Student: The target is phosphoribosylglycinamide formyltransferase from Myxococcota: MSDDLLGRVRAIIEALPETSEKLSHGSPTWWGGKRTFATFHSGSYDEGRPGVWIKLPEGAQEDLIATDPDRFYRPKYLGHKGWVGVRLVPRANWAEVESLLVEGYTTVAPKRALDQLK

The starting nanobody, numbered sequentially along its chain, is: QVQLVESGGGVVQPGRSLRLSCAASGFKFLFRRTGWYRQAPGKQRELVARIAGILGDTNYADSVKGRFTISRDNSKNTMYLQMNSLKPEDTAVYYCAALHLGNPSDEPDYWGQGTQVTVSS

Predicted starting complex, target first:
């Protein structure tokens, strides 16, 4: 698990209530209830660098990119919807990645699932 | 109504051990970054140890590495600090702290009331 970037993302998401995983256009993609909030890319859209794309609240993408454009970027296809790309190499900040994944999940999950996080 | 309640503080001789507990209500430790801080008389409050939410990665202040261990029991919703080889310099009020769900910063949102640890002869 420690050397497996996708496995670490999965471990975070699988702990959250009412999530599911399916491939979407060849990439692992996660739902919180009925809506997607994350997708993992091995690098085809970012010069070979693996990353996770996360749905975040309005304004968060721009703030993260302004803070650290080496780690955060506007992903293709979903960037116009406010998703952020998070690079997982050369060194991921996994506490930060976890916080962002949980935040993304909270934007889409049904209330009964959110209540379980209390 | 988030509450954090510390226990396990006391007076001990140098070289002895204590284990602090932090019981939480109103949230689950599994989903939050949480930790222990301490404040000695006349000093600023400082980080002692932190544990990440779901992944459980830990981080320690240099002054306690190898002596203190942070842990949690998610079934009891309780976080612990095992403090071994205690020194007089460890004397402080120890606080349990947590960040709210999804907070990307390092600044805790919730604090306990604190438990006194005194290490003296």
């Amino acid at each position: 698990m420690s050397d497996d970037l996708l496995g670490r993302v999965r471990a975070i998401i699988e702990a959250l209530p009412e999530t599911s995983e399916k491939l979407s256009h060849g990439s692992p993609t996660w739902w919180g209830g009925k809506r997607t909030f994350a997708t993992f890319h091995s690098g085809s859209y970012d010069e070979g660098r693996p990353g996770v794309w996360i749905k975040l609240p309005e304004g968060a993408q721009e703030d993260l990119i302004a803070t650290d454009p080496d780690r955060f970027y506007r992903p293709k296809y979903l960037g116009h919807k406010g998703w952020v790309g998070v690079r997982l190499v050369p060194r991921a900040n996994w506490a930060e990645v976890e916080s962002l994944l949980v935040e993304g999940y909270t934007t889409v999950a049904p209330k009964r699932a959110l209540d379980q996080l209390k | 109504q988030v509450q954090l309640v510390e226990s396990g503080g006391g007076v001990v001789q140098p070289g002895r051990s204590l284990r602090l507990s932090c019981a939480a209500s109103g949230f689950k430790f599994l989903f939050r970054r949480t930790g222990w801080y301490r404040q000695a008389p006349g000093k600023q409050r400082e980080l002692v140890a932190r544990i990440a939410g779901i992944l459980g990665d830990t981080n320690y202040a240099d002054s306690v590495k190898g002596r203190f261990t942070i842990s949690r029991d998610n079934s009891k919703n309780t976080m612990y600090l095992q403090m071994n080889s205690l020194k007089p310099e460890d004397t402080a009020v120890y606080y349990c702290a947590a960040l709210h769900l999804g907070n990307p910063s390092d600044e805790p949102d919730y604090w306990g009331q604190g438990t006194q640890v005194t290490v003296s002869s």

Every structure and binding outcome here is computed, and none is measured.

What do the binder mutations L55→M and D57→A do to binding?

Tutor: Predicted binding becomes weaker. In the parent, meaning the best design so far, L55 of the CDR2 loop rests against target I12 and W94, while D57 forms a salt bridge with target R8. The variant has no reliable pose. Losing the charge or reshaping the hydrophobic contact could each be responsible.

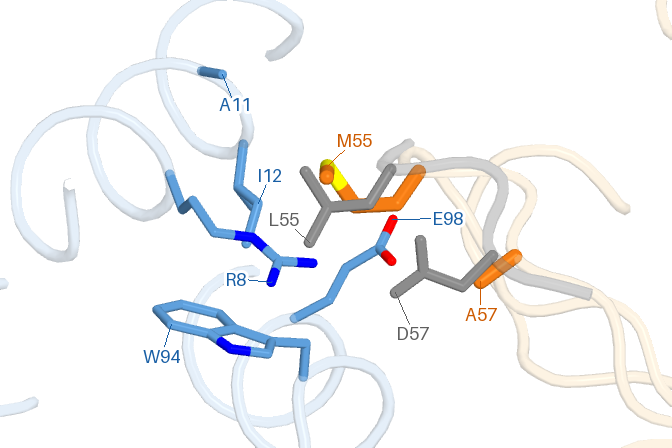
Binder mutations L55→M and D57→A near target R8, I12 and W94, with old side chains gray, new ones orange and target residues blue. These views use one predicted model apiece and draw its polar contacts as dashes; a bond that most other predictions lack is treated as absent in the text.

Student: How does a design with I54→F and L55→Y compare with the parent?

Tutor: It probably underperforms. Binder I54 nestles among target I12, A15, L16 and E98, and the backbones of both I54 and L55 hydrogen-bond to that glutamate. Two aromatic rings may be too bulky here, though the variant's placement is uncertain.

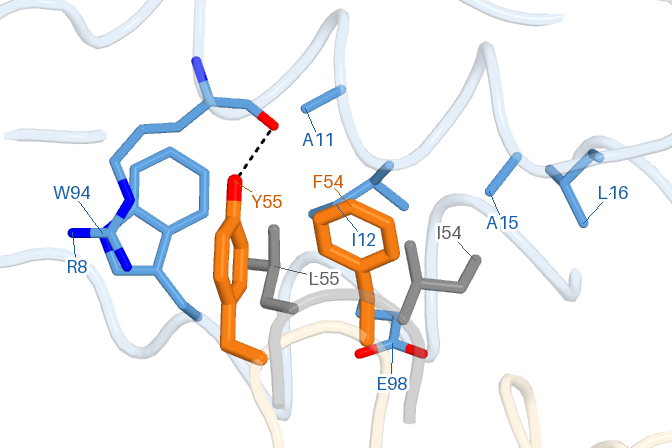
Binder mutations I54→F and L55→Y with target I12, A15, L16, W94 and E98.

Student: Is the binder improved by R33→Y?

Tutor: It appears not; predicted binding worsens. R33, in CDR1, lies against target A95, and with tyrosine no dependable complex emerges. A rigid ring may fit this helix surface less easily than a flexible arginine.

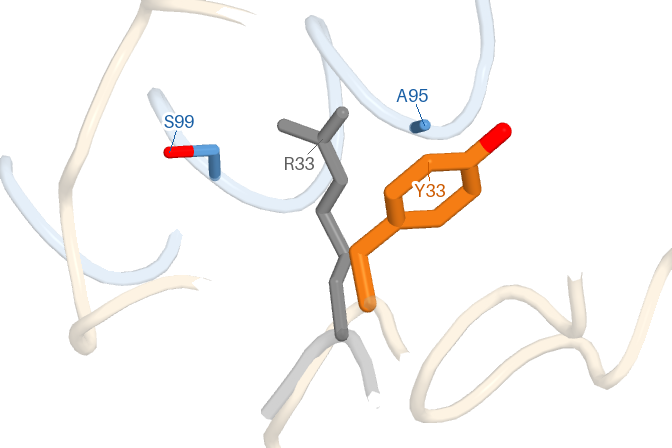
Binder mutation R33→Y beside target A95 and S99.

Student: Do K28→T and L55→D strengthen or weaken the complex?

Tutor: They are predicted to weaken it, so the starting design remains the parent. K28, in CDR1, hydrogen-bonds to the backbone of target Q116. Threonine may not reach that far, and aspartate would put a charge beside the target's hydrophobic I12 and W94. With both changed and no trustworthy pose, neither can be singled out.

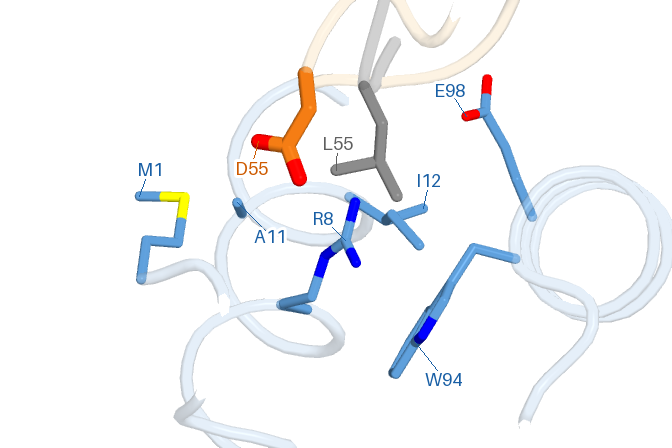
Binder mutation L55→D, laid onto the parent's pose, near target R8, I12, W94 and E98.

Student: What consequence do R32→Q and H100→R have?

Tutor: Modelled binding becomes stronger, and both carry forward into a new parent. Glutamine gives up the hydrogen bond from binder R32 to the backbone of target L117, while CDR3 position 100 makes no lasting contact before or after. Binder K28 now leans on target L117 and K118, and binder L101 loses its contact with L117. These shifts do not clearly explain the gain.

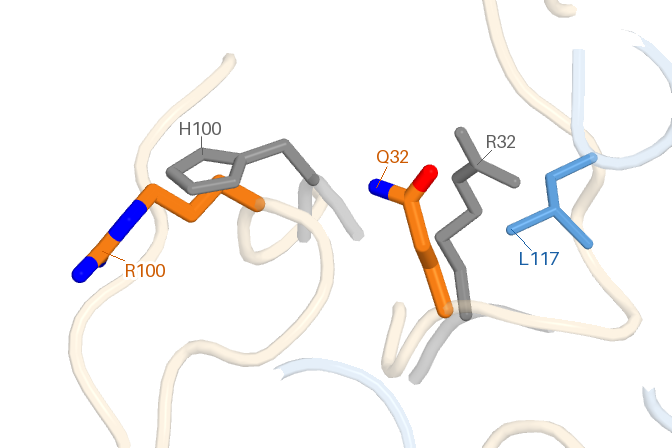
Binder mutations R32→Q and H100→R with target L117.

Student: How does L101→Y fare against this parent?

Tutor: It is predicted to underperform by a wide margin. Binder L101, in CDR3, sits against target V102 and T106 on a helix, and the variant cannot be placed with confidence. This parent may be unable to accommodate the larger ring.

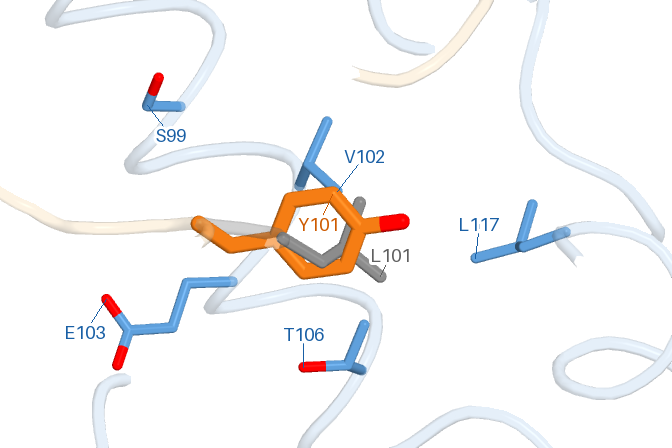
Binder mutation L101→Y, laid onto the parent's pose, near target V102, E103 and T106.

Student: Do F31→Y and G53→P improve the binder?

Tutor: Apparently not; computed binding is far worse, with no settled pose. Binder F31 touches target L16 and L117, a greasy patch where a hydroxyl could be costly. Binder G53 hydrogen-bonds through its backbone to target E98. Proline lacks an amide hydrogen and restricts the backbone, so it could disrupt that grip, but the two effects are not separated.

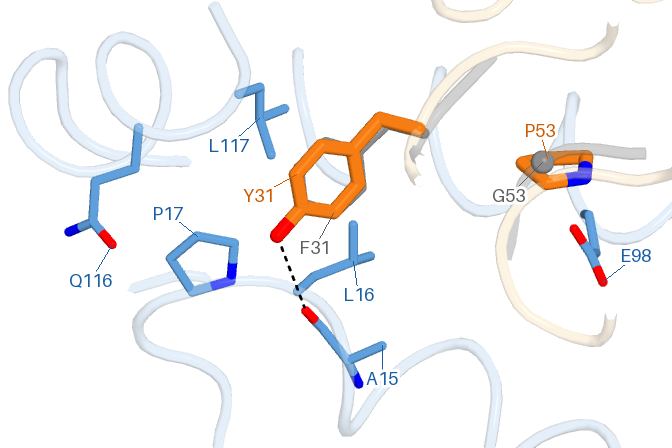
Binder mutations F31→Y and G53→P with target L16, E98 and L117.

Student: Is the complex stronger or weaker with A52→S and L101→Y together?

Tutor: It is predicted to be far stronger, and this design becomes the parent. Binder A52 has no persistent contact, whereas serine meets target A95. Binder Y101 keeps leucine's contacts with target V102 and T106 and adds E103. The backbone hydrogen bond to target S99 passes from binder N103 to G102, binder R33 also reaches S99, and binder P104 leaves target L100.

Tyrosine alone does badly in the same parent, so serine seems to let it fit, perhaps by adjusting how the loops sit. Without a serine-only design, the tyrosine's own contribution is unknown.

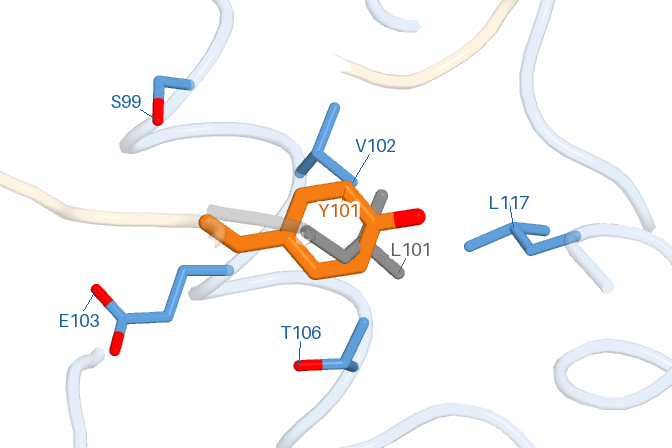
Binder mutation L101→Y with target S99, V102, E103 and T106.

Student: What does I54→L do to binding?

Tutor: Predicted binding becomes much weaker, and the pose is no longer reliable. Leucine matches isoleucine in size and is similarly hydrophobic, but branches farther from the backbone. That suggests the site formed by target I12, A15, L16 and E98 selects for shape.

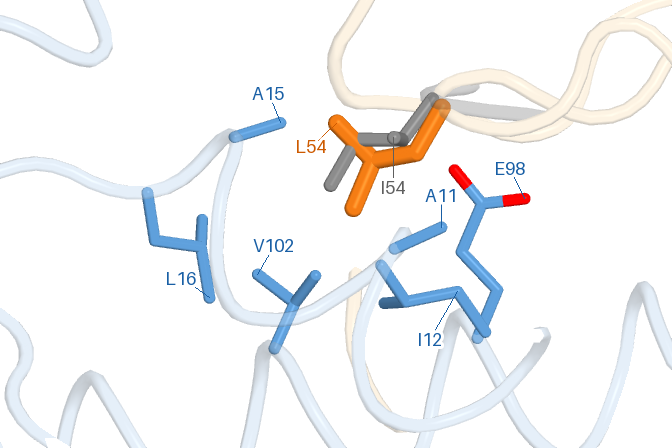
Binder mutation I54→L among target I12, A15, L16 and E98.

Student: How does I54→E measure up to the parent?

Tutor: It probably falls far short. No convincing complex is modelled. Glutamate would replace isoleucine's nonpolar contacts with a charge against target I12 and L16, where it might also be repelled by target E98.

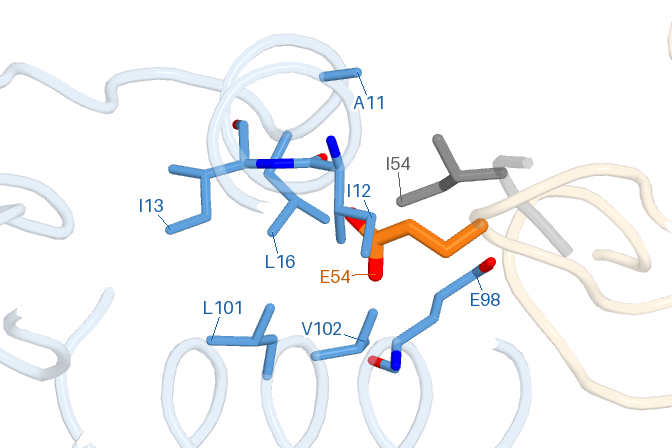
Binder mutation I54→E, laid onto the parent's pose, near target I12, L16 and E98.

Student: Is the binder improved by P104→V?

Tutor: It appears so, with a large predicted gain, and valine joins the parent. Proline at this CDR3 position touches only target L64, while valine also reaches target E96 and L100. Binder R33 loses its contact with target S99. The branched side chain plausibly covers this largely hydrophobic patch better, and removing proline may let the loop settle.

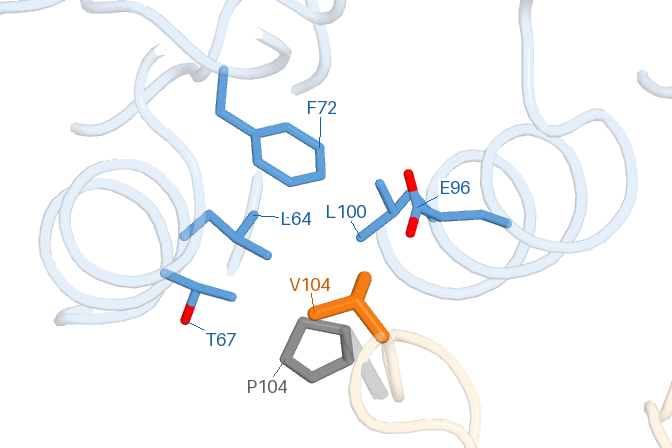
Binder mutation P104→V with target L64, E96 and L100.

Student: Do F31→Y and R33→P strengthen or weaken the complex?

Tutor: They weaken it in the prediction. Binder Y31 retains phenylalanine's contacts with target L16 and L117, but P33 no longer holds target A95. That loss is a plausible cause, though a cost from the added hydroxyl cannot be excluded.

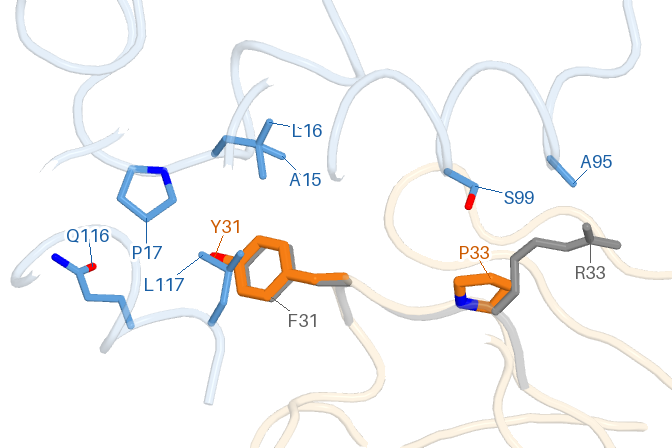
Binder mutations F31→Y and R33→P with target L16, A95 and L117.

Student: What follows from I54→N and L55→I?

Tutor: Binding is expected to weaken. Binder N54 still touches target A15 but loses isoleucine's packing against I12, L16 and E98. Binder I55 keeps target I12 and W94 and adds E98, and both backbone hydrogen bonds survive. Binder K28 also gains packing against target Q116. The lost hydrophobic contact at position 54 probably outweighs these additions, though neither mutation is isolated.

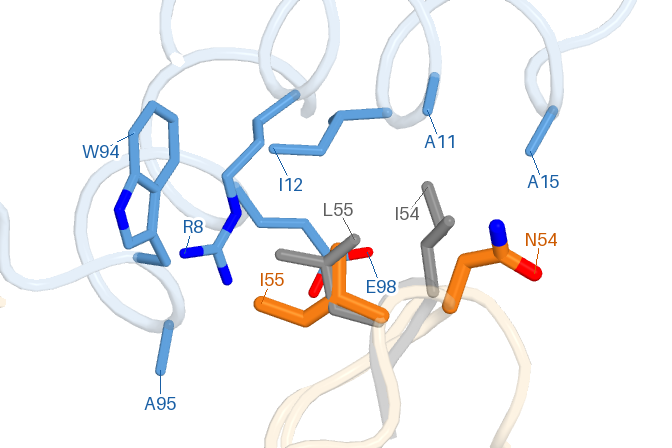
Binder mutations I54→N and L55→I with target I12, A15, W94 and E98.

Student: How does R33→W compare with the parent?

Tutor: It probably underperforms. Tryptophan touches target A95 just as arginine does, so the contacts do not explain the drop. Tyrosine, proline and tryptophan all remove a positive charge, which might matter near target E96, although no salt bridge is seen.

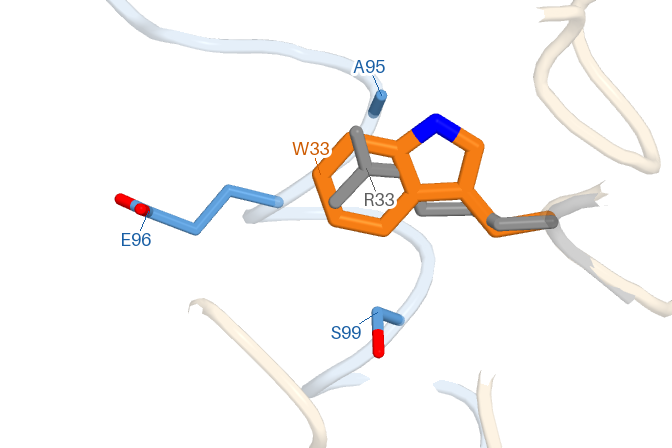
Binder mutation R33→W beside target A95, E96 and S99.

Student: Do L55→D and V104→S make a better binder?

Tutor: It appears not; predicted binding worsens sharply, leaving no credible pose. Binder L55 covers target I12 and W94, and binder V104 covers target L64, E96 and L100. Charged and polar replacements probably undermine both patches at once.

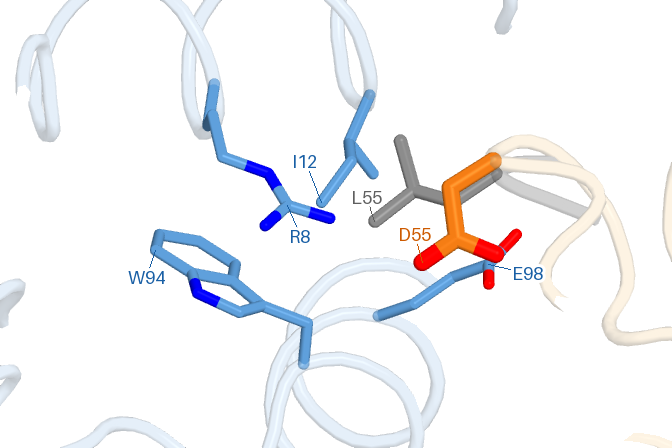
Binder mutation L55→D with target R8, I12, W94 and E98.

Student: Does R100→P strengthen or weaken the complex?

Tutor: It weakens the modelled complex. Binder R100 only grazes target S99 and E103, and proline just brushes S99, while binder N103 regains a backbone hydrogen bond to that serine. So little contact is lost that the cause may lie in CDR3's shape or the missing charge.

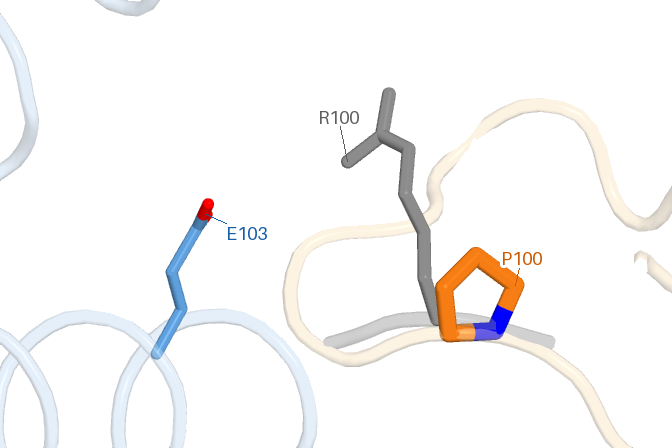
Binder mutation R100→P near target E103.

Student: What effect does N103→Q have on binding?

Tutor: Predicted binding becomes weaker. Binder N103 makes only a glancing contact with target S99, whereas the glutamine variant forms a backbone hydrogen bond to it. The contacts do not account for the decline, and an extra hydrogen bond need not mean a better design.

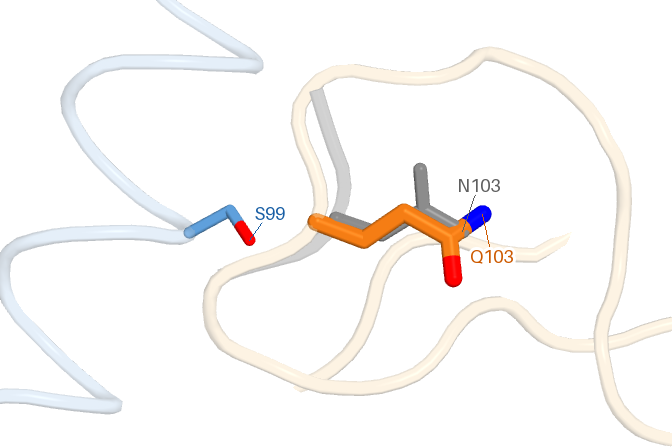
Binder mutation N103→Q beside target S99.

Student: Which design is best overall?

Tutor: The one carrying R32→Q, A52→S, H100→R, L101→Y and P104→V. It is predicted to bind far better than the start, with a confidently modelled interface. Its sequence is: QVQLVESGGGVVQPGRSLRLSCAASGFKFLFQRTGWYRQAPGKQRELVARISGILGDTNYADSVKGRFTISRDNSKNTMYLQMNSLKPEDTAVYYCAALRYGNVSDEPDYWGQGTQVTVSS

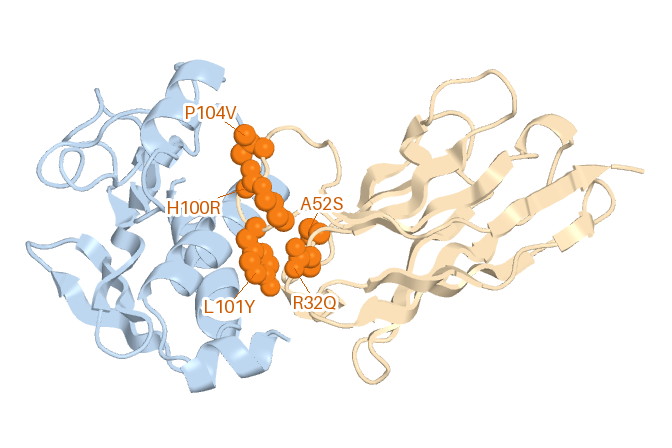
The whole final complex, with the target pale blue, the binder pale orange and side chains that differ from the start as orange spheres.

Student: What does this target want from a binder?

Tutor: The predictions favor closely fitted hydrophobic side chains on a mostly helical surface, supported by backbone hydrogen bonds. In CDR2, that means isoleucine at 54 against target I12, A15 and L16, and leucine at 55 against target I12 and W94, with the backbone of positions 53 to 55 holding target E98.

In CDR1, they favor keeping K28 along target Q116 to K118, F31 against target L16 and L117, and R33 on target A95. In CDR3, they favor valine at 104 against target L64 and L100, G102 bonded to target S99, and tyrosine at 101 over target V102, E103 and T106, provided binder S52 accompanies it. Binder Q32 and R100 are favored as a pair despite little direct contact.

They disfavor charged, polar or aromatic replacements across binder positions 54 and 55, and even leucine at 54. They also argue against aromatic rings at 33, glutamine at 103, and designs with tyrosine at 31 or proline at 33, 53 or 100, although several of these mutations appear only alongside another.